Changing a nanobody against a bacterial VOC domain protein

We begin with a nanobody of 113 residues, modelled with its three CDR loops and a little framework resting against a helix and the following loop of its target, a bacterial VOC domain-containing protein. Every structure and every effect on binding here is a computer prediction, at best a reasonable guess, and none has been measured.

The target: MDTMVFINLPVDDLDRSVAFYQELGYSVNPAFTDETAASIVISDTIYLMLLTKPKFAEFTDKTIAGPDTIEVINSLSVPSKDEVHRIVDAAVLAGGDEDRPAMDLGFMYQRSFADPDGHRWEYVWMDPQAAEDGPHEQ

The starting design: DVQLVESGGGLVQPGGSLRLSCAASESISSLYRLAWYRQGPGEQRELVAVIYVDGYTIYADSVKGRFTISRDNAKNMVYLLMSNLRPEDTAVYYCNRKKKRPWGQGTQVTVSS

Predicted structure:
């Protein structure tokens, strides 16, 4: 059994956040969703746990990061440049903030956005052949 | 910092057409993206269309096939050509390059018989 990751994100409006991630194409697990929390399925091993801020605060005494502070950058690989475009276009149309230019190195393509609560996401494609060969042989 | 000023709004009948203009104070040729947003009465501001530096475009589903975003780098202009207008297109329309930048005054579009 592979290790799983559960990314806990505090949100101001749970329904808004659920709708946002559904627009990206992710499923909700309704069995783990109530008025304080929602489970978003990214993959078999990667989950978001969207939590209201009062619920999130039950697990920490630390201050939740504000709009001018950084918490973490979540970066996900995708199988094609087209998939980078599909997901990020959906995010932008759903109210995400694409505040940085794309990074295009030819062998790697990345776009990024902030969700409605300011949580940062990057979606990355890397050409498998270029990554395997490296910049030099020998 | 680039200033963006919207114009071209007005009163139009359902099914009509209108072209909005966004005049930039500086060159737009290297700006990564430029976008039109709108805000209807009592509604949140929503994204309508985006044009990227390489000419790639995206549209909200509600306007796809009816609206066309374009840019004229020589004139430092961004346009939104709106066709087959509906009453639900009534809104103040804004041009912006980034969501966090200050918003202009916008230009009012009213679709009413």
């Amino acid at each position: 059994m592979d290790t799983m990751v559960f990314i806990n994100l505090p949100v101001d409006d749970l329904d808004r956040s659920v709708a946002f991630y559904q627009e990206l194409g992710y499923s909700v697990n309704p069995a783990f969703t109530d008025e304080t929390a929602a489970s978003i399925v990214i993959s078999d091993t990667i989950y978001l746990m969207l939590l209201t801020k009062p619920k999130f605060a039950e697990f920490t005494d630390k201050t939740i990061a504000g709009p001018d502070t950084i918490e973490v950058i979540n970066s996900l690989s995708v199988p094609s440049k087209d998939e980078v475009h599909r997901i990020v276009d959906a995010a932008v149309l759903a109210g995400g903030d694409e505040d940085r230019p794309a990074m295009d190195l030819g062998f790697m393509y990345q776009r990024s956005f902030a969700d409605p609560d300011g949580h940062r996401w990057e979606y990355v494609w890397m050409d498998p052949q270029a990554a395997e060969d490296g910049p030099h042989e020998q | 910092d680039v200033q963006l000023v919207e114009s071209g709004g007005g009163l139009v009948q359902p099914g009509g057409s209108l072209r909005l203009s966004c005049a930039a104070s500086e060159s737009i040729s290297s700006l990564y993206r430029l976008a039109w947003y709108r805000q209807g009465p009592g509604e949140q501001r929503e994204l309508v269309a985006v044009i990227y530096v390489d000419g790639y475009t995206i549209y909200a589903d509600s306007v796809k096939g009816r609206f066309t975003i374009s840019r004229d780098n020589a004139k430092n202009m961004v346009y939104l050509l709106m066709s087959n207008l509906r009453p639900e297109d009534t809104a103040v329309y804004y041009c912006n390059r980034k969501k966090k930048r200050p918003w202009g005054q916008g230009t009012q579009v009213t679709v009413s018989s």

Numbering runs sequentially along each chain, not by an antibody scheme. On the helix side, the binder's framework L47 and CDR2 I58 lie against target V92 and L93, while its Y56 hydrogen-bonds to target D89. On the loop side, the binder's Y32 and R33 in CDR1 and Y52 in CDR2 converge on target E98, and its K99 in CDR3 reaches target G95 and D97. Each step changes the binder and is compared with the parent, the best design so far.

Step 1. Now, when it comes to Y59F, predicted binding stays where it was. This CDR2 residue only grazes target L93, with or without its hydroxyl, so there seems to be little at stake. We keep the parent.

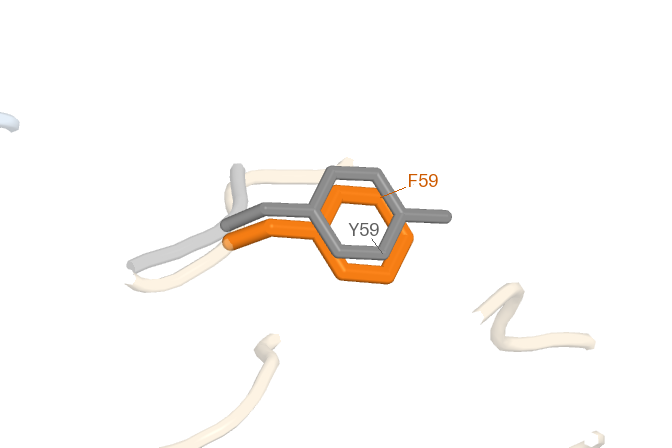
Y59F, with no target residue near enough to draw; in the close-ups the old side chain is gray, the new one orange and target residues blue. Here and below, any dashes link polar atoms that lie close in one sampled model; a bond that most other predictions lack is treated as absent in the text.

Step 2. Y32F is probably a neutral change. The tyrosine hydrogen-bonds to target E98 and lies against P101 and A102; phenylalanine gives up that bond and settles along target D99, R100 and P101. The hydroxyl looks dispensable, but the parent stays.

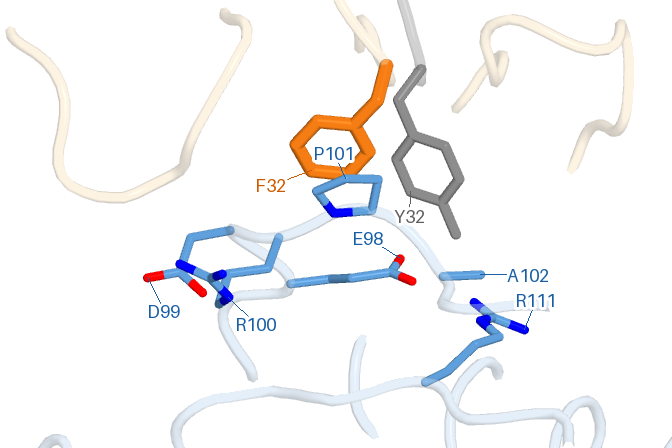
Y32F beside target residues E98 through A102 and R111.

Step 3. I58K likely makes a far poorer binder than the parent. Isoleucine sits against target D89, V92 and L93, whereas the lysine variant cannot be placed on the target with any confidence. A nearby aspartate might seem to invite a positive charge, but covering the hydrophobic valine and leucine presumably matters more. We keep I58.

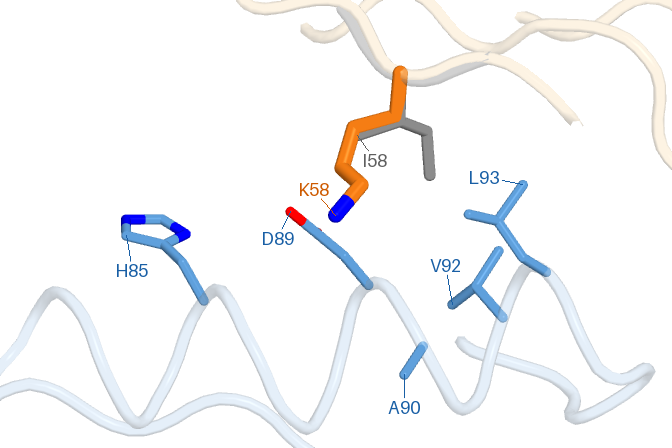
I58K, laid onto the earlier design's pose, near target D89, V92 and L93.

Step 4. With R33K, predicted engagement of the target intensifies. Arginine forms a salt bridge with target E98, and lysine simply rests against that residue. Losing a salt bridge does not explain a gain, though the slimmer side chain may fit better here. This variant becomes the parent.

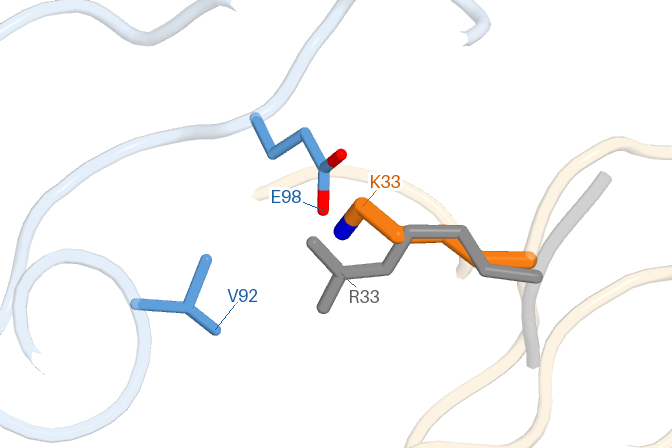
R33K with target V92 and E98.

Step 5. Together, Y32T and Y52F are predicted to weaken binding. Threonine still touches target D99 through P101, but loses the tyrosine's hydrogen bonds to target E98 and the A102 backbone. F52 stays against E98 without bonding to it or to target R111. Elsewhere, binder K33 gains a salt bridge to target D97 and binder Y56 bonds to target H85, while binder K99 lets go of the target's G95 backbone. We cannot divide the blame, and we keep neither change.

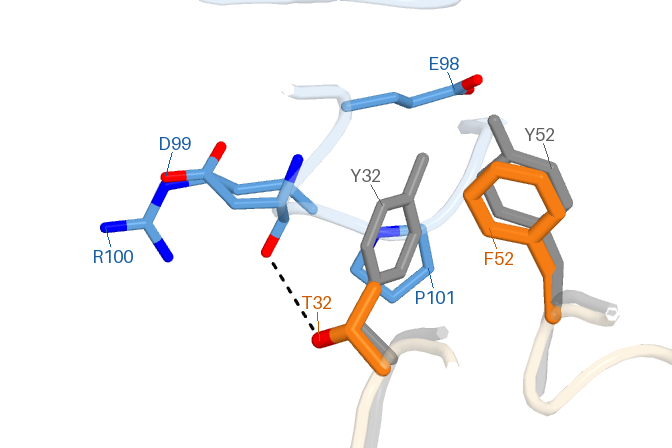
Y32T and Y52F near target E98 through P101, with the old binder laid onto the new pose.

Step 6. For K98G, the binding outlook is likely positive. The binder's K98, in CDR3, only brushes target D97, and glycine makes no lasting contact, so the contacts do not explain the gain. Perhaps glycine lets the loop settle more comfortably. We carry it forward alongside K33.

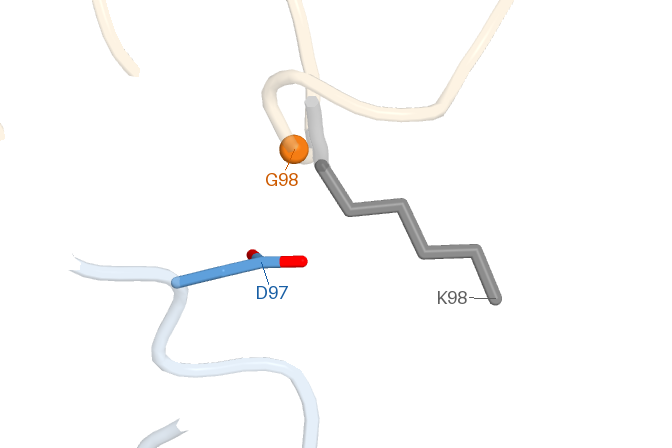
K98G in the binder, near target D97.

Step 7. When it comes to Y32T alone, predicted binding gets much worse. The parent's tyrosine spans target E98 and R100 through A102; with threonine, the complex has no reliable placement. A short, branched side chain probably cannot cover this stretch as a ring does. The milder loss in step 5, from a different parent and with Y52F included, remains unexplained. The parent stands.

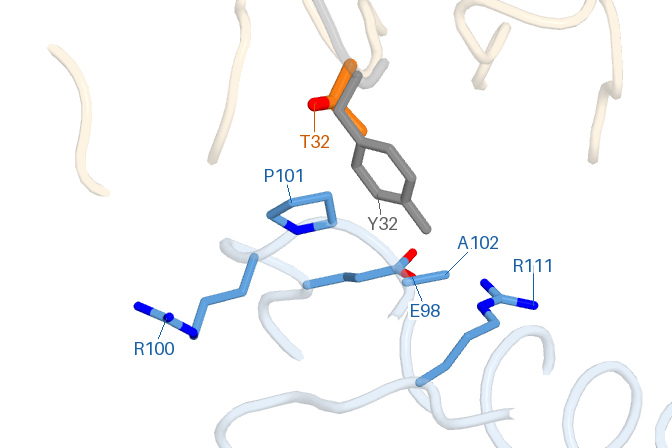
Y32T with target E98, R100, P101 and A102.

Step 8. The pair Y32F and Y52N probably gives a much worse binder. F32 still covers target E98 through P101, but N52 falls out of contact, giving up the bonds to target E98 and R111. Binder K33 shifts from target E98 to D97, binder K99 no longer leans on D97, and binder Y56 picks up target H85. Since Y32F was harmless in an earlier parent, suspicion falls on the short asparagine, although it is not tested alone. Both changes are dropped.

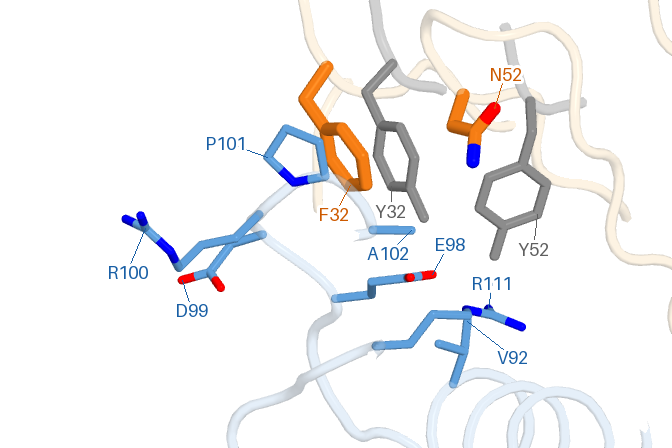
Y32F and Y52N with target V92, E98 through A102 and R111.

Step 9. Y59F, now in the newer parent, is likely on par with it. Either ring again makes only glancing contact with target L93, as we would expect at the rim of an interface. Y59 stays.

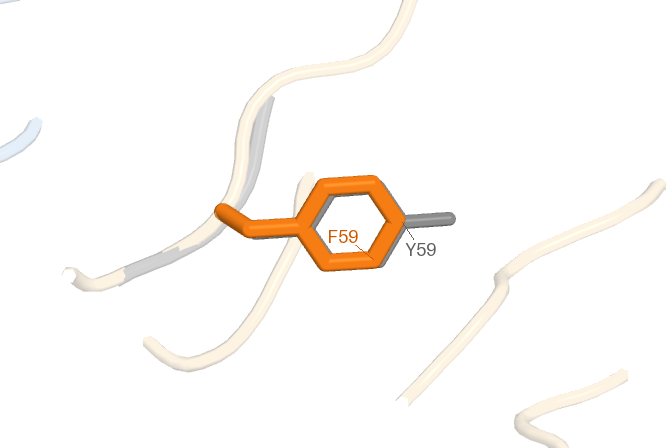
Y59F, with no target residue close enough to be shown.

Step 10. With Y32F and K99P together, modelled engagement of the target grows stronger. F32 gives up the tyrosine's hydrogen bonds but lies along target E98 through P101. P99 loses the bond to the target's G95 backbone yet stays against target D97, where binder K100 now joins it. Proline may stiffen CDR3 in a useful shape. Still, neither change is tested alone in this parent, so the credit belongs to the pair, and both go forward.

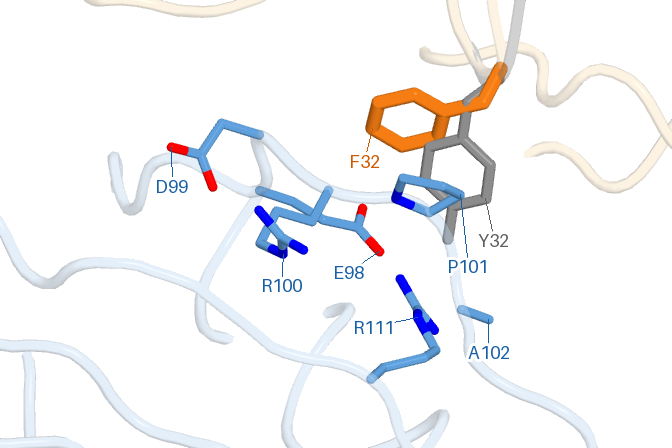
Y32F along target E98 through A102.

Step 11. F32A with Y59H is predicted to weaken binding sharply. Where phenylalanine covers target E98 through P101, alanine hardly reaches P101. H59 skims target L93 just as tyrosine does. The missing ring at 32 is the likelier cause, though the pair cannot prove it. We keep the parent.

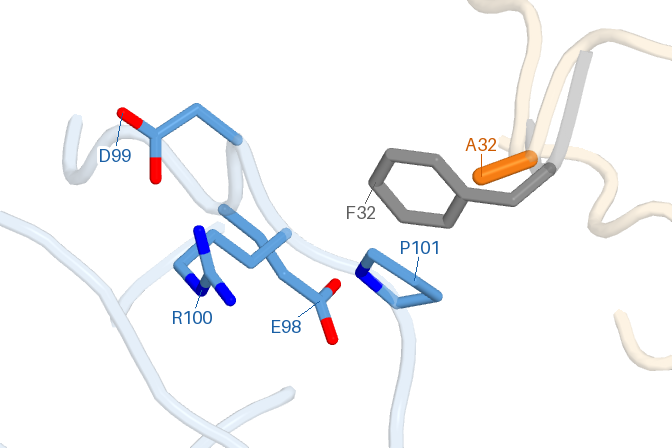
F32A with target E98 through P101.

Step 12. For Y52H, the binding outlook is likely neutral. Histidine keeps a hydrogen bond to target E98 but loses the one to target R111. Meanwhile, binder K33 forms a salt bridge with target D97, and binder K100 leaves D97 to bond with the target's P116 backbone. A ring that still donates a hydrogen bond to E98 may be enough, perhaps helped by those shifts. Y52 remains.

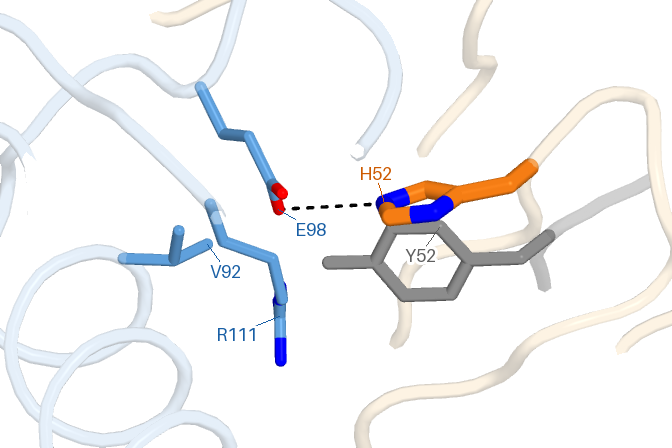
Y52H with target V92, E98 and R111.

Step 13. As for Y56R, predicted binding holds steady. Arginine replaces the hydrogen bond to target D89 with a salt bridge and rests against target H85, but it also brings its positive charge close to target R111. Attraction and repulsion may roughly cancel. We stay with tyrosine.

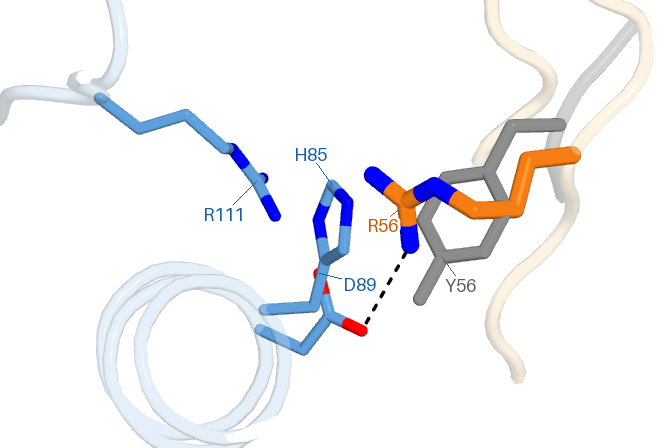
Y56R among target H85, D89 and R111.

Step 14. K33R probably makes a worse binder. In this parent, lysine lies against target E98 and hydrogen-bonds to its backbone; arginine trades that for the original salt bridge. This agrees with step 4 and suggests that fit counts for more here than pairing charges. Lysine stays.

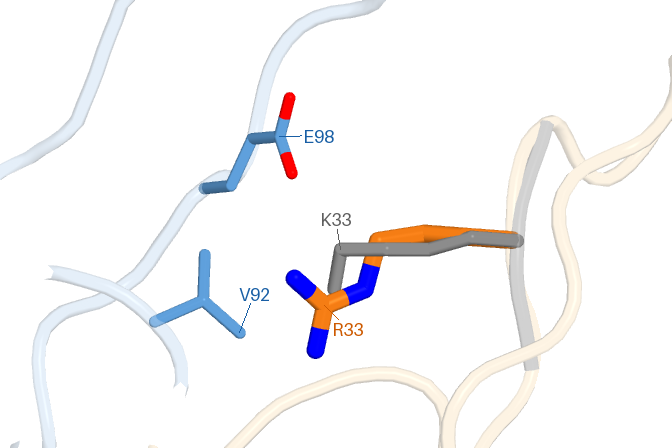
K33R beside target V92 and E98.

Step 15. K33Y likely gives a far poorer binder than the parent. Tyrosine loses the backbone bond and scarcely meets target E98, and the neighbouring binder F32 loses touch with target D99. A rigid, uncharged ring seems badly suited to an acidic spot that favors a slender, flexible cation. We discard it.

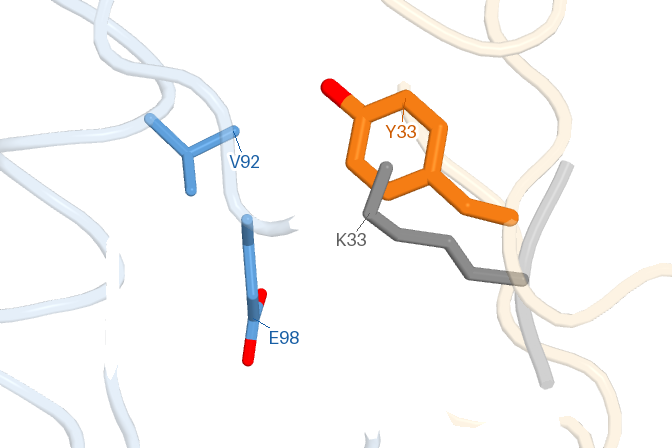
K33Y beside target V92 and E98.

Step 16. With F32Q, predicted engagement of the target wanes. Glutamine holds on to target P101 but leaves E98, D99 and R100. As with threonine and alanine, the likely problem is the lack of a broad, flat face to lay along the loop. F32 is retained.

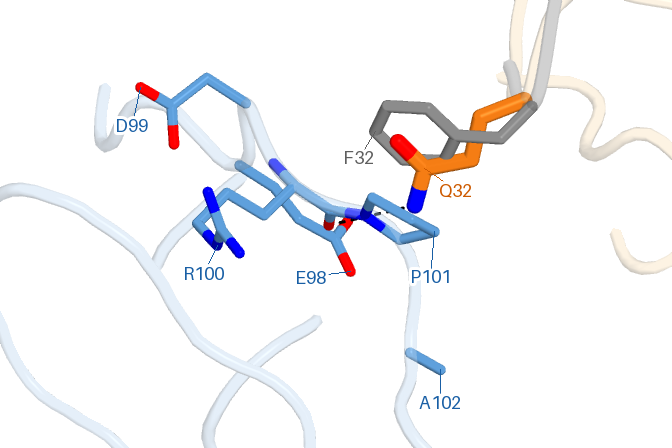
F32Q with target E98 through A102.

Step 17. Y52T with P99K is predicted to weaken binding greatly. Threonine makes no consistent contact, so the bonds to target E98 and R111 disappear. Binder K99 regains the target's G95 backbone, but binder K100 leaves target D97. Binder K33 moves from target E98 to D97, and binder Y56 bonds to target H85 and R111. The short side chain at 52 recalls step 8, but losing the proline may also contribute. Neither change is kept.

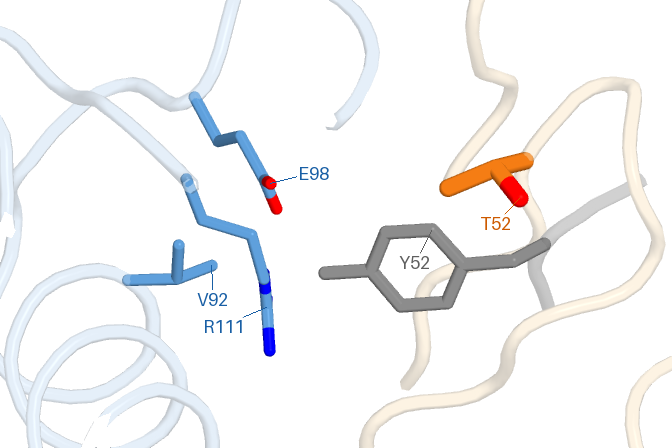
Y52T with target V92, E98 and R111.

The best design overall is therefore the one from step 10, carrying Y32F, R33K, K98G and K99P. It is predicted to bind far better than the start, with a confidently modelled interface.

The final design: DVQLVESGGGLVQPGGSLRLSCAASESISSLFKLAWYRQGPGEQRELVAVIYVDGYTIYADSVKGRFTISRDNAKNMVYLLMSNLRPEDTAVYYCNRGPKRPWGQGTQVTVSS

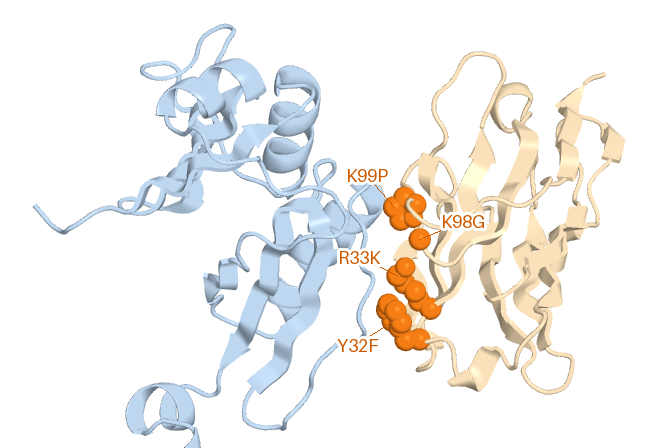
The whole final complex, with the target pale blue, the binder pale orange and the side chains that differ from the start as orange spheres.

So what does this target want? The predictions favor a binder that surrounds target E98. That means an aromatic ring at binder position 32, phenylalanine or tyrosine, along the target loop through P101; lysine at 33; and at 52 a ring that can donate a hydrogen bond, tyrosine or histidine.

On the helix, they favor hydrophobic cover for target V92 and L93, supplied by binder I58 and the unvaried L47. Tyrosine or arginine at binder position 56 can partner target D89, while 59 accepts tyrosine or phenylalanine. In CDR3, they favor glycine at 98 and, in company with F32, proline at 99, which sits with binder K100 against target D97.

They disfavor lysine at binder position 58, small or flexible polar side chains at 32, arginine and especially tyrosine at 33, and probably short side chains at 52. Although this surface is acidic, a new salt bridge alone is no reason to expect a gain.